Client: The target is a mitogen-activated protein kinase from Mucoromycota: MSSMSVQDAVETLSFPYYDQGLKAVAISDRDGVTLVKCLSSTASPSILEQVLPTTFAVANAQASKLGLKKNKSIVSIFGLHQVVQLDQSPLIITMVANAHANTGALLDLGNALKEITQVIVNAMQKQQAGNGGVV

The starting nanobody, numbered sequentially along its chain, is: QVQLVESGGGLVQAGGSLRLSCAASGFGVRILAAHWYRQAPGKEREWVAAIDVSGSGRHYADSVKGRFTISRDNAKNTVYLQMNSLKPEDTAVYYCNVLAADPHQLFFNYWGQGTQVTVSS

Predicted structure:
């Protein structure tokens, strides 16, 4: 039994949602650098633009000024799509789905994906601590 | 290190029910998601159902919707597939597949050995 990549883990969690309107999942940093990207077979790669995570970072910072502590998620519903984004600082989870997809189901997927983002963050911290000697 | 043991398979008449169990053993392993697959002789393995870490994200193939229910008991580290209104077409070896994180924060897909389900007409 061998380990699997973070990419494969995200795909394993996400693929059951494709029949429910999910089109794409990405995990990125606040600057829009994509660490993981998964697309349903019918989705165009252009549906996951780097502007989505950078726009979220700005919007979420503004939402966090409401005096209710740090905002955790933003749901944006458009004519043909909805975008569900979760703050997993320093990472952002972005899901794009059909506008009529069940938003609650997407939030459930997002919560499951947080387990994977936490492993990524922990690995980044270990590598940063081990590679901190580059300084 | 992690072992998955499926159980609950067997021979049942059409219209009957079976409950499959997939018990995970191993120190410190957290189940992030679980899937059931099945494979009939001479056919490709097909996905049947999935459940996420929360237990509320449950998904089914169209061929089993309304008849099968996936669930999990995190205290027992066990995933279940309740199969009702069974049809001869459900005859297959059923495999559980578990996405897990170990204490070293690596991801693994673990596959059970399979349990035979046979539905007689």
């Amino acid at each position: 039994m061998s380990s699997m990549s973070v990419q494969d883990a995200v795909e394993t969690l996400s693929f059951p949602y494709y029949d429910q309107g999910l089109k794409a999942v990405a995990i990125s940093d606040r600057d829009g650098v994509t660490l993981v990207k998964c697309l349903s077979s019918t989705a165009s790669p252009s549906i996951l633009e780097q502007v989505l995570p950078t726009t979220f970072a700005v919007a979420n910072a503004q939402a966090s000024k409401l005096g209710l502590k740090k905002n955790k998620s933003i749901v944006s519903i458009f004519g043909l799509h909805q975008v569900v984004q979760l703050d997993q600082s320093p990472l952002i989870i972005t899901m794009v789905a059909n506008a009529h997809a069940n938003t609650g189901a997407l939030l459930d997927l997002g919560n499951a994906l947080k387990e994977i983002t936490q492993v990524i963050v922990n690995a980044m911290q270990k590598q940063q601590a081990g590679n901190g000697g580059v300084v | 290190q992690v072992q998955l043991v499926e159980s609950g398979g067997g021979l049942v008449q059409a219209g009957g029910s079976l409950r499959l169990s997939c018990a995970a053993s191993g120190f410190g392993v957290r189940i992030l998601a679980a899937h059931w697959y099945r494979q009939a002789p001479g056919k490709e393995r097909e996905w049947v159902a999935a459940i996420d870490v929360s237990g509320s994200g449950r998904h089914y193939a169209d061929s089993v919707k309304g008849r099968f229910t996936i669930s999990r008991d995190n205290a027992k580290n066990t995933v279940y597939l309740q199969m009702n209104s069974l049809k001869p077409e459900d005859t297959a070896v059923y495999y559980c597949n578990v996405l897990a994180a170990d204490p070293h924060q690596l991801f693994f897909n673990y596959w059970g050995q399979g349990t035979q389900v046979t539905v007689s007409s």

Consultant: Every structure and outcome here is a computed prediction, with no experimental confirmation.

Client: Characterise the binding outcome of Ser56→Asp in the binder's CDR2.

Consultant: Predicted binding is impaired. Ser56 hydrogen-bonds to the target's Asp108, and aspartate would put two negative charges together. That repulsion is an inference, since the variant has no reliable bound structure. The starting design remains the parent sequence.

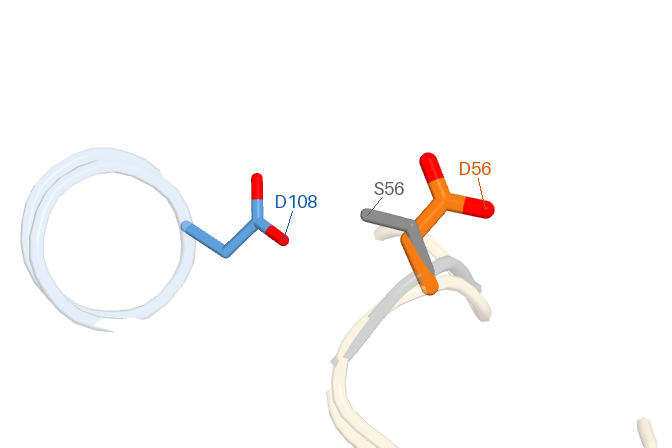
Ser56→Asp beside target Asp108, with the old side chain gray, the new one orange and target residues blue. Throughout, dashed lines are the polar contacts of just the one model drawn; only those that persist from model to model count as bonds in the text.

Client: Is binding lost with Asp52→Asn in CDR2 and Asn109→Ser in CDR3?

Consultant: No, predicted binding improves, and this becomes the parent sequence. Asn52 keeps the hydrogen bond to target Tyr17 and adds one to Asp108, plausibly because a neutral amide can donate to a carboxylate. Binder position 109 trades packing against target Met4 for a backbone hydrogen bond with Ser2, which binder Phe108 stops touching. Neither replacement can be credited alone.

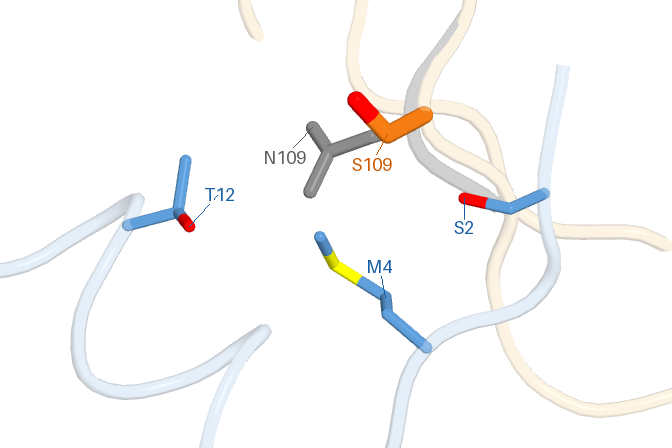
Asn109→Ser with target Ser2, Met4 and Thr12.

Client: Does Phe108→Asn in CDR3 outperform the parent sequence?

Consultant: No, it is predicted to bind far worse and is dropped. Phe108 rests against the target's Ser3, whereas the variant cannot be placed with confidence. A small polar group may be a poor substitute for the ring, though that modest contact hardly explains so large a loss.

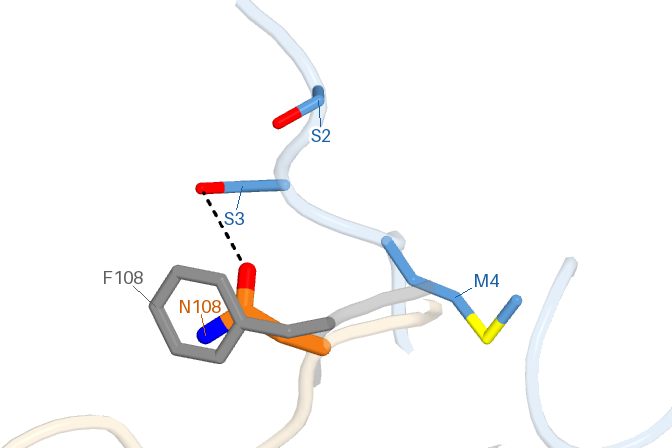
Phe108→Asn with target Ser2, Ser3 and Met4.

Client: How does Phe108→Tyr affect the favourability of binding?

Consultant: It is about unchanged in the prediction, so Phe108 stays. Tyrosine keeps the contact with target Ser3 and reaches Met1, while the backbone of binder Gly57 gains a hydrogen bond to target Asp108. Compared with asparagine, this suggests that the ring matters and the hydroxyl is merely tolerated.

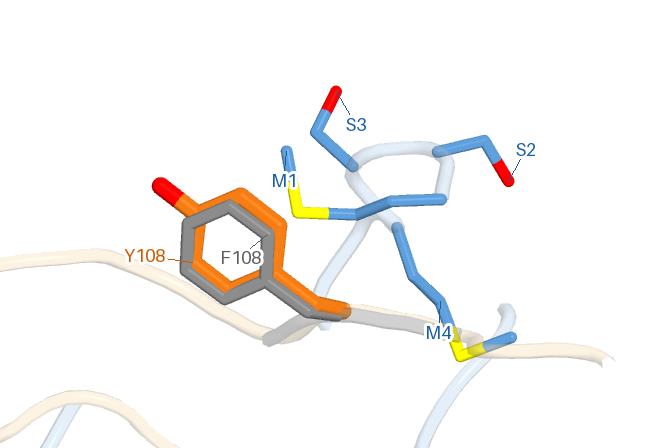
Phe108→Tyr with target Met1, Ser2, Ser3 and Met4.

Client: What is the outcome of Phe107→Pro, Phe108→Leu and Ser109→Asp together in CDR3?

Consultant: Predicted binding is greatly impaired, with no dependable pose, and the parent sequence stands. Phe107 pairs its backbone with target Met4 and nestles among Met4, Val6, Ala9, Ile116 and Val119. Proline lacks both the aromatic ring and a backbone hydrogen to donate. That is a likely cause, but the other replacements may also disturb contacts with target Ser2 and Ser3.

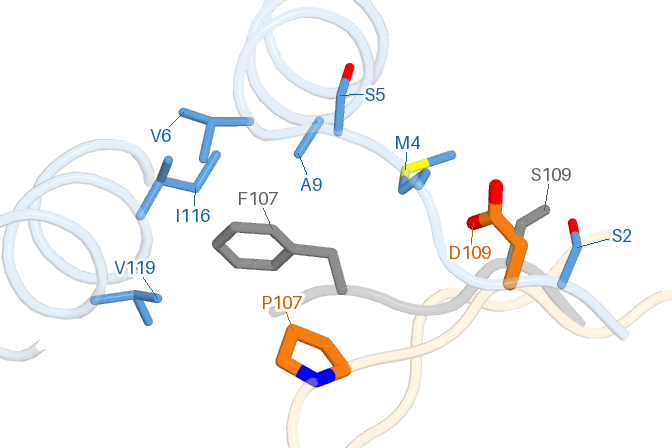
Phe107→Pro and Ser109→Asp laid onto the earlier design's pose, with target Ser2, Met4, Val6, Ala9, Ile116 and Val119.

Client: Is binding lost with Leu32→Phe in CDR1, plus Gln105→Ile and Tyr110→Trp in CDR3?

Consultant: Yes, predicted binding declines, so none is kept. Phe32 retains leucine's contact with target Glu115 and adds Ile116. Ile105 packs against target Val119, which glutamine only grazes, and Trp110 stays on target Met1. However, the binder's framework Trp47 loses target Pro16. Larger or greasier side chains may gain local contact at the expense of the overall fit.

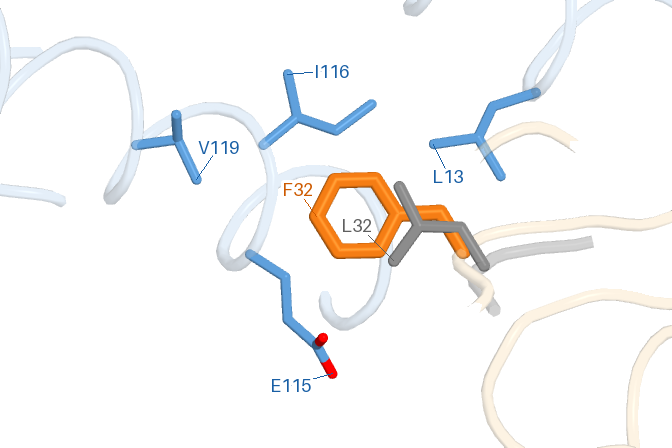
Leu32→Phe with target Leu13, Glu115, Ile116 and Val119.

Client: Does the design with Gly57→Ser in CDR2 and Phe107→His outperform the parent sequence?

Consultant: No, its predicted binding is far weaker, and it is set aside. Gly57 only brushes target Tyr17 and Asp108, while Phe107 occupies a hydrophobic patch. The more polar histidine probably suits that patch poorly, but with no trustworthy pose and both replacements made together, serine may share the blame.

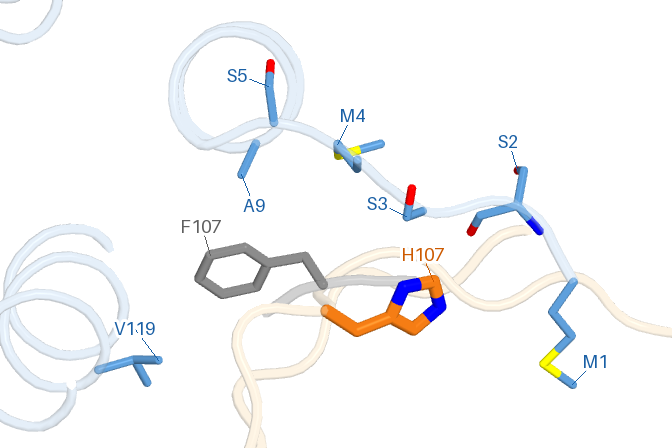
Phe107→His with target residues including Met4, Ala9 and Val119.

Client: How does Leu32→Phe alone affect the favourability of binding?

Consultant: It falls sharply in the prediction, leaving the parent sequence unchanged. Leu32 lies against target Glu115, and the variant yields no convincing complex. The rigid, bulkier ring may be hard to accommodate in these surroundings.

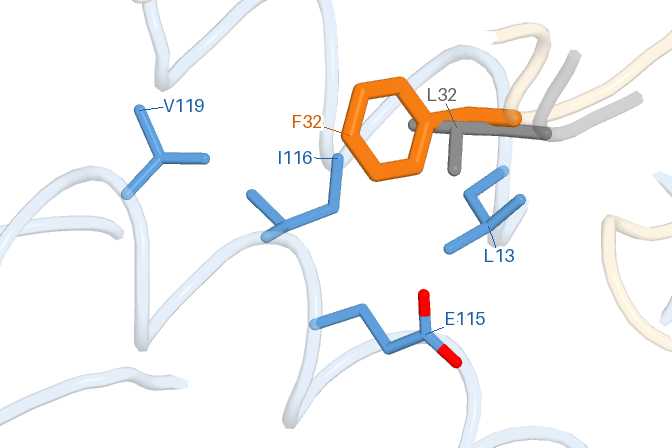
Leu32→Phe alone, with target Leu13, Glu115, Ile116 and Val119.

Client: Characterise the outcome of Leu32→Phe with Ala34→Val in CDR1 and Gly55→Thr in CDR2.

Consultant: Predicted binding improves greatly, making this the parent sequence. Phe32 touches target Ile116 as well as Glu115, and Thr55 packs against target Asp108, where glycine has no stable contact. Binder His59 gains a hydrogen bond to target Tyr17. In exchange, binder Asn52 and Ser56 lose their bonds to target Tyr17 and Asp108 respectively, and binder Ala50 leaves target Pro16.

Since Phe32 alone is unfavourable, the gain appears to need one or both companions. Binder position 34 makes no lasting target contact before or after, so any effect of valine is probably indirect.

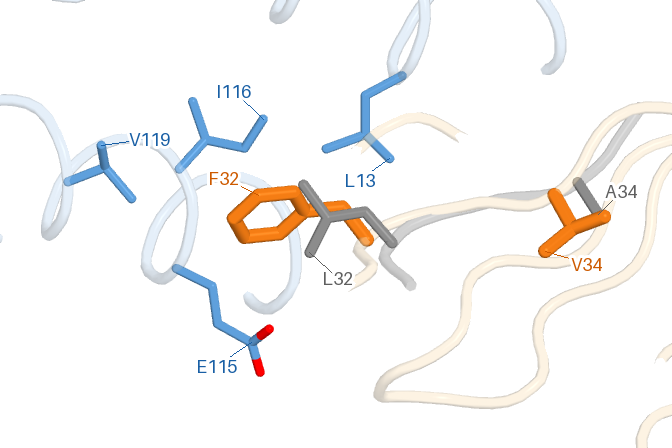
Leu32→Phe and Ala34→Val with target Leu13, Glu115, Ile116 and Val119.

Client: Is binding lost with Leu99→Gly, Pro103→Gly and Tyr110→Thr in CDR3?

Consultant: Yes, it is predicted to decline, and the design is discarded. The glycines give up Leu99's packing against target Ala9 and Thr12 and Pro103's faint touch on target Lys126. Thr110 scarcely reaches target Met1, where tyrosine packs. Binder Phe32 shifts from target Glu115 toward Ala9, Thr12 and Leu13, and binder Phe108 leaves target Ser3. Lost hydrophobic surface and a floppier loop could both contribute.

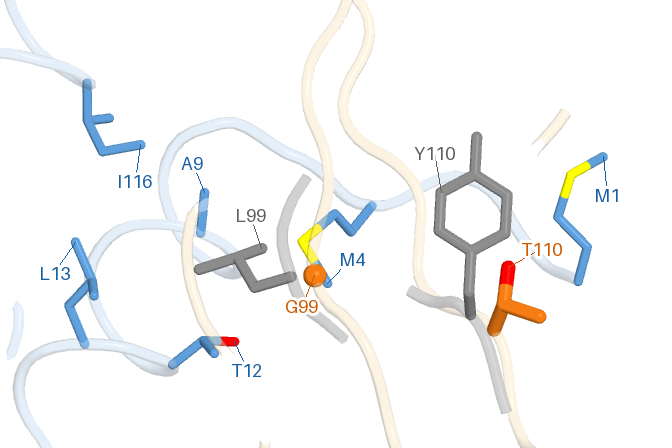
Leu99→Gly and Tyr110→Thr with target Met1, Met4, Ala9, Thr12, Leu13 and Ile116.

Client: Does Gly57→Leu with Ser109→Ala outperform the parent sequence?

Consultant: No, it underperforms in predicted binding and is not adopted. Leu57 reaches target Tyr17, Ala105 and Asp108, where glycine makes no steady contact. Ala109 preserves serine's backbone bond to target Ser2 and its packing against Met4. These contacts do not explain the decline.

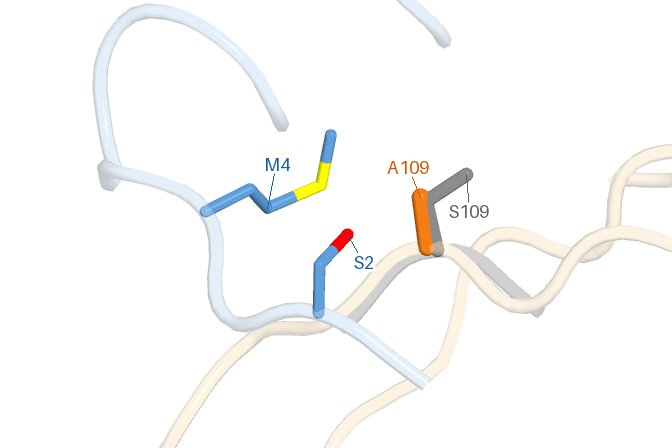
Ser109→Ala with target Ser2 and Met4.

Client: How does Ala101→Val in CDR3 affect the favourability of binding?

Consultant: It goes up in the prediction, and Val101 joins the parent sequence. Alanine touches target Val119, yet valine has no persistent target contact. Elsewhere, binder Asn52 gains hydrogen bonds to target Tyr17 and Asp108 and packs against Ala112, while binder His35 loses its hold on target Thr12 and Phe15. The branched side chain may therefore help indirectly, by altering how the binder sits.

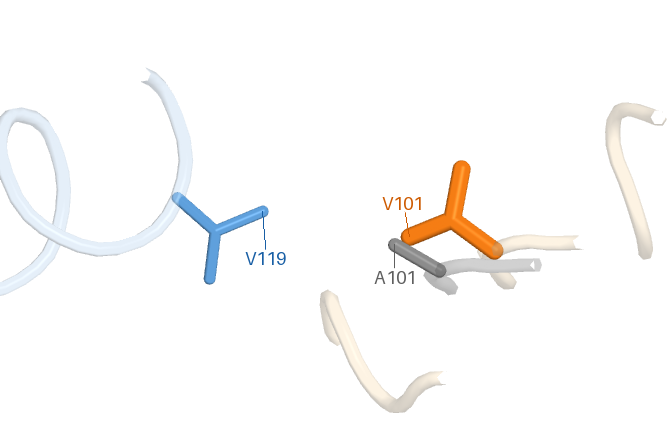
Ala101→Val with target Val119.

Client: Characterise the outcome of His59→Gly in CDR2 with Phe107→Tyr and Phe108→Ile.

Consultant: Predicted binding is severely impaired, no credible pose emerges, and the parent sequence is retained. Glycine removes a side chain that hydrogen-bonds to target Tyr17 and Asp108 and packs against Ala105. Tyr107 would bring a hydroxyl to the hydrophobic patch, and Ile108 removes the ring lying on target Met1 and Ser3. Any of these could be responsible.

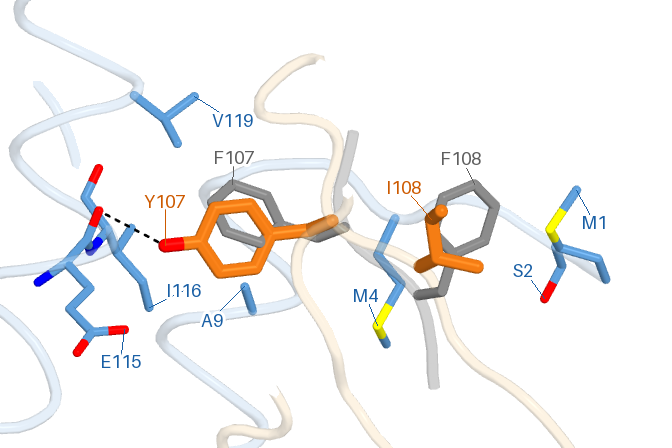
Phe107→Tyr and Phe108→Ile with target Met1, Ser2, Met4, Ala9, Glu115, Ile116 and Val119.

Client: Is binding lost with Arg30→Lys in CDR1?

Consultant: Yes, predicted binding declines steeply, so Arg30 stays. Both side chains form a salt bridge with target Glu115, although the backbone of binder Tyr60 loses a hydrogen bond to target Gln20. Arginine's broad guanidinium group may support a geometry that lysine cannot, but the contacts do not account for the size of the drop.

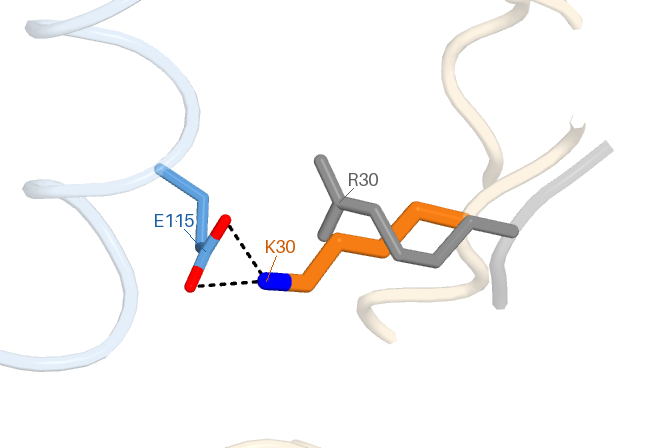
Arg30→Lys with target Glu115.

Client: Does Gln105→Gly in CDR3 outperform the parent sequence?

Consultant: Yes, it is predicted to bind better and is carried forward. Glutamine packs against target Val119 and Asn122, whereas glycine only skims Val119. Binder Phe108 moves from target Met1 to Ser2, and binder Ser109 loses its backbone bond to that serine. The contacts offer no clear reason for the gain, though glycine may let the loop relax.

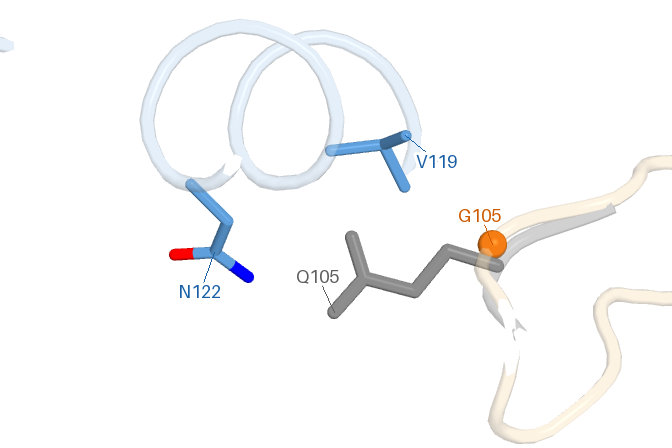
Gln105→Gly with target Val119 and Asn122.

Client: Which design is best overall?

Consultant: The one carrying Leu32→Phe, Ala34→Val, Asp52→Asn, Gly55→Thr, Ala101→Val, Gln105→Gly and Asn109→Ser. Its interface is confidently modelled, and it is predicted to bind far better than the start. Its sequence is: QVQLVESGGGLVQAGGSLRLSCAASGFGVRIFAVHWYRQAPGKEREWVAAINVSTSGRHYADSVKGRFTISRDNAKNTVYLQMNSLKPEDTAVYYCNVLAVDPHGLFFSYWGQGTQVTVSS

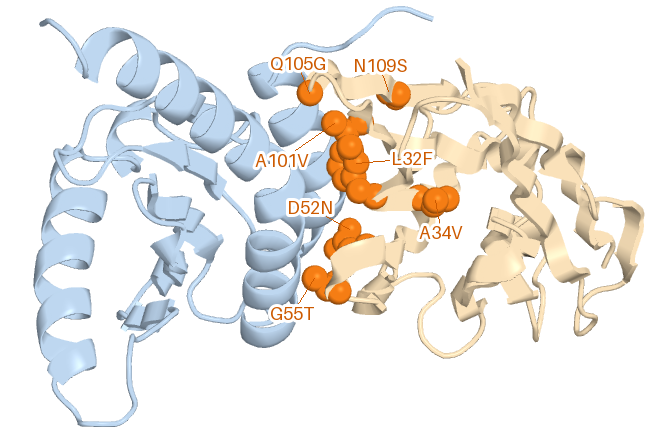
The whole final complex, with the target pale blue, the binder pale orange and side chains that differ from the start as orange spheres.

Client: What does this target want from a binder?

Consultant: In CDR3, the predictions favour Phe107 on the hydrophobic patch formed by target Met4, Val6, Ala9, Ile116 and Val119, with its backbone bonded to Met4. They also favour an aromatic ring at binder position 108, against the target's N-terminal residues. Binder Leu99 and Tyr110 supply nearby packing, while Val101 and Gly105 seem to help indirectly.

Around target Tyr17 and Asp108, the preferred design offers hydrogen-bonding side chains from CDR2: Asn52, Thr55 and His59. Opposite target Glu115, it uses Arg30, with Phe32 favoured only in the combination that includes Val34 and Thr55.

In the binder, the predictions argue against aspartate at 56, lysine at 30 and asparagine at 108. Designs replacing Phe107, His59, Leu99 or Tyr110 also fare worse, though always with other replacements present. Extra contacts alone are a poor guide to predicted affinity, so each replacement needs judging alongside its neighbours.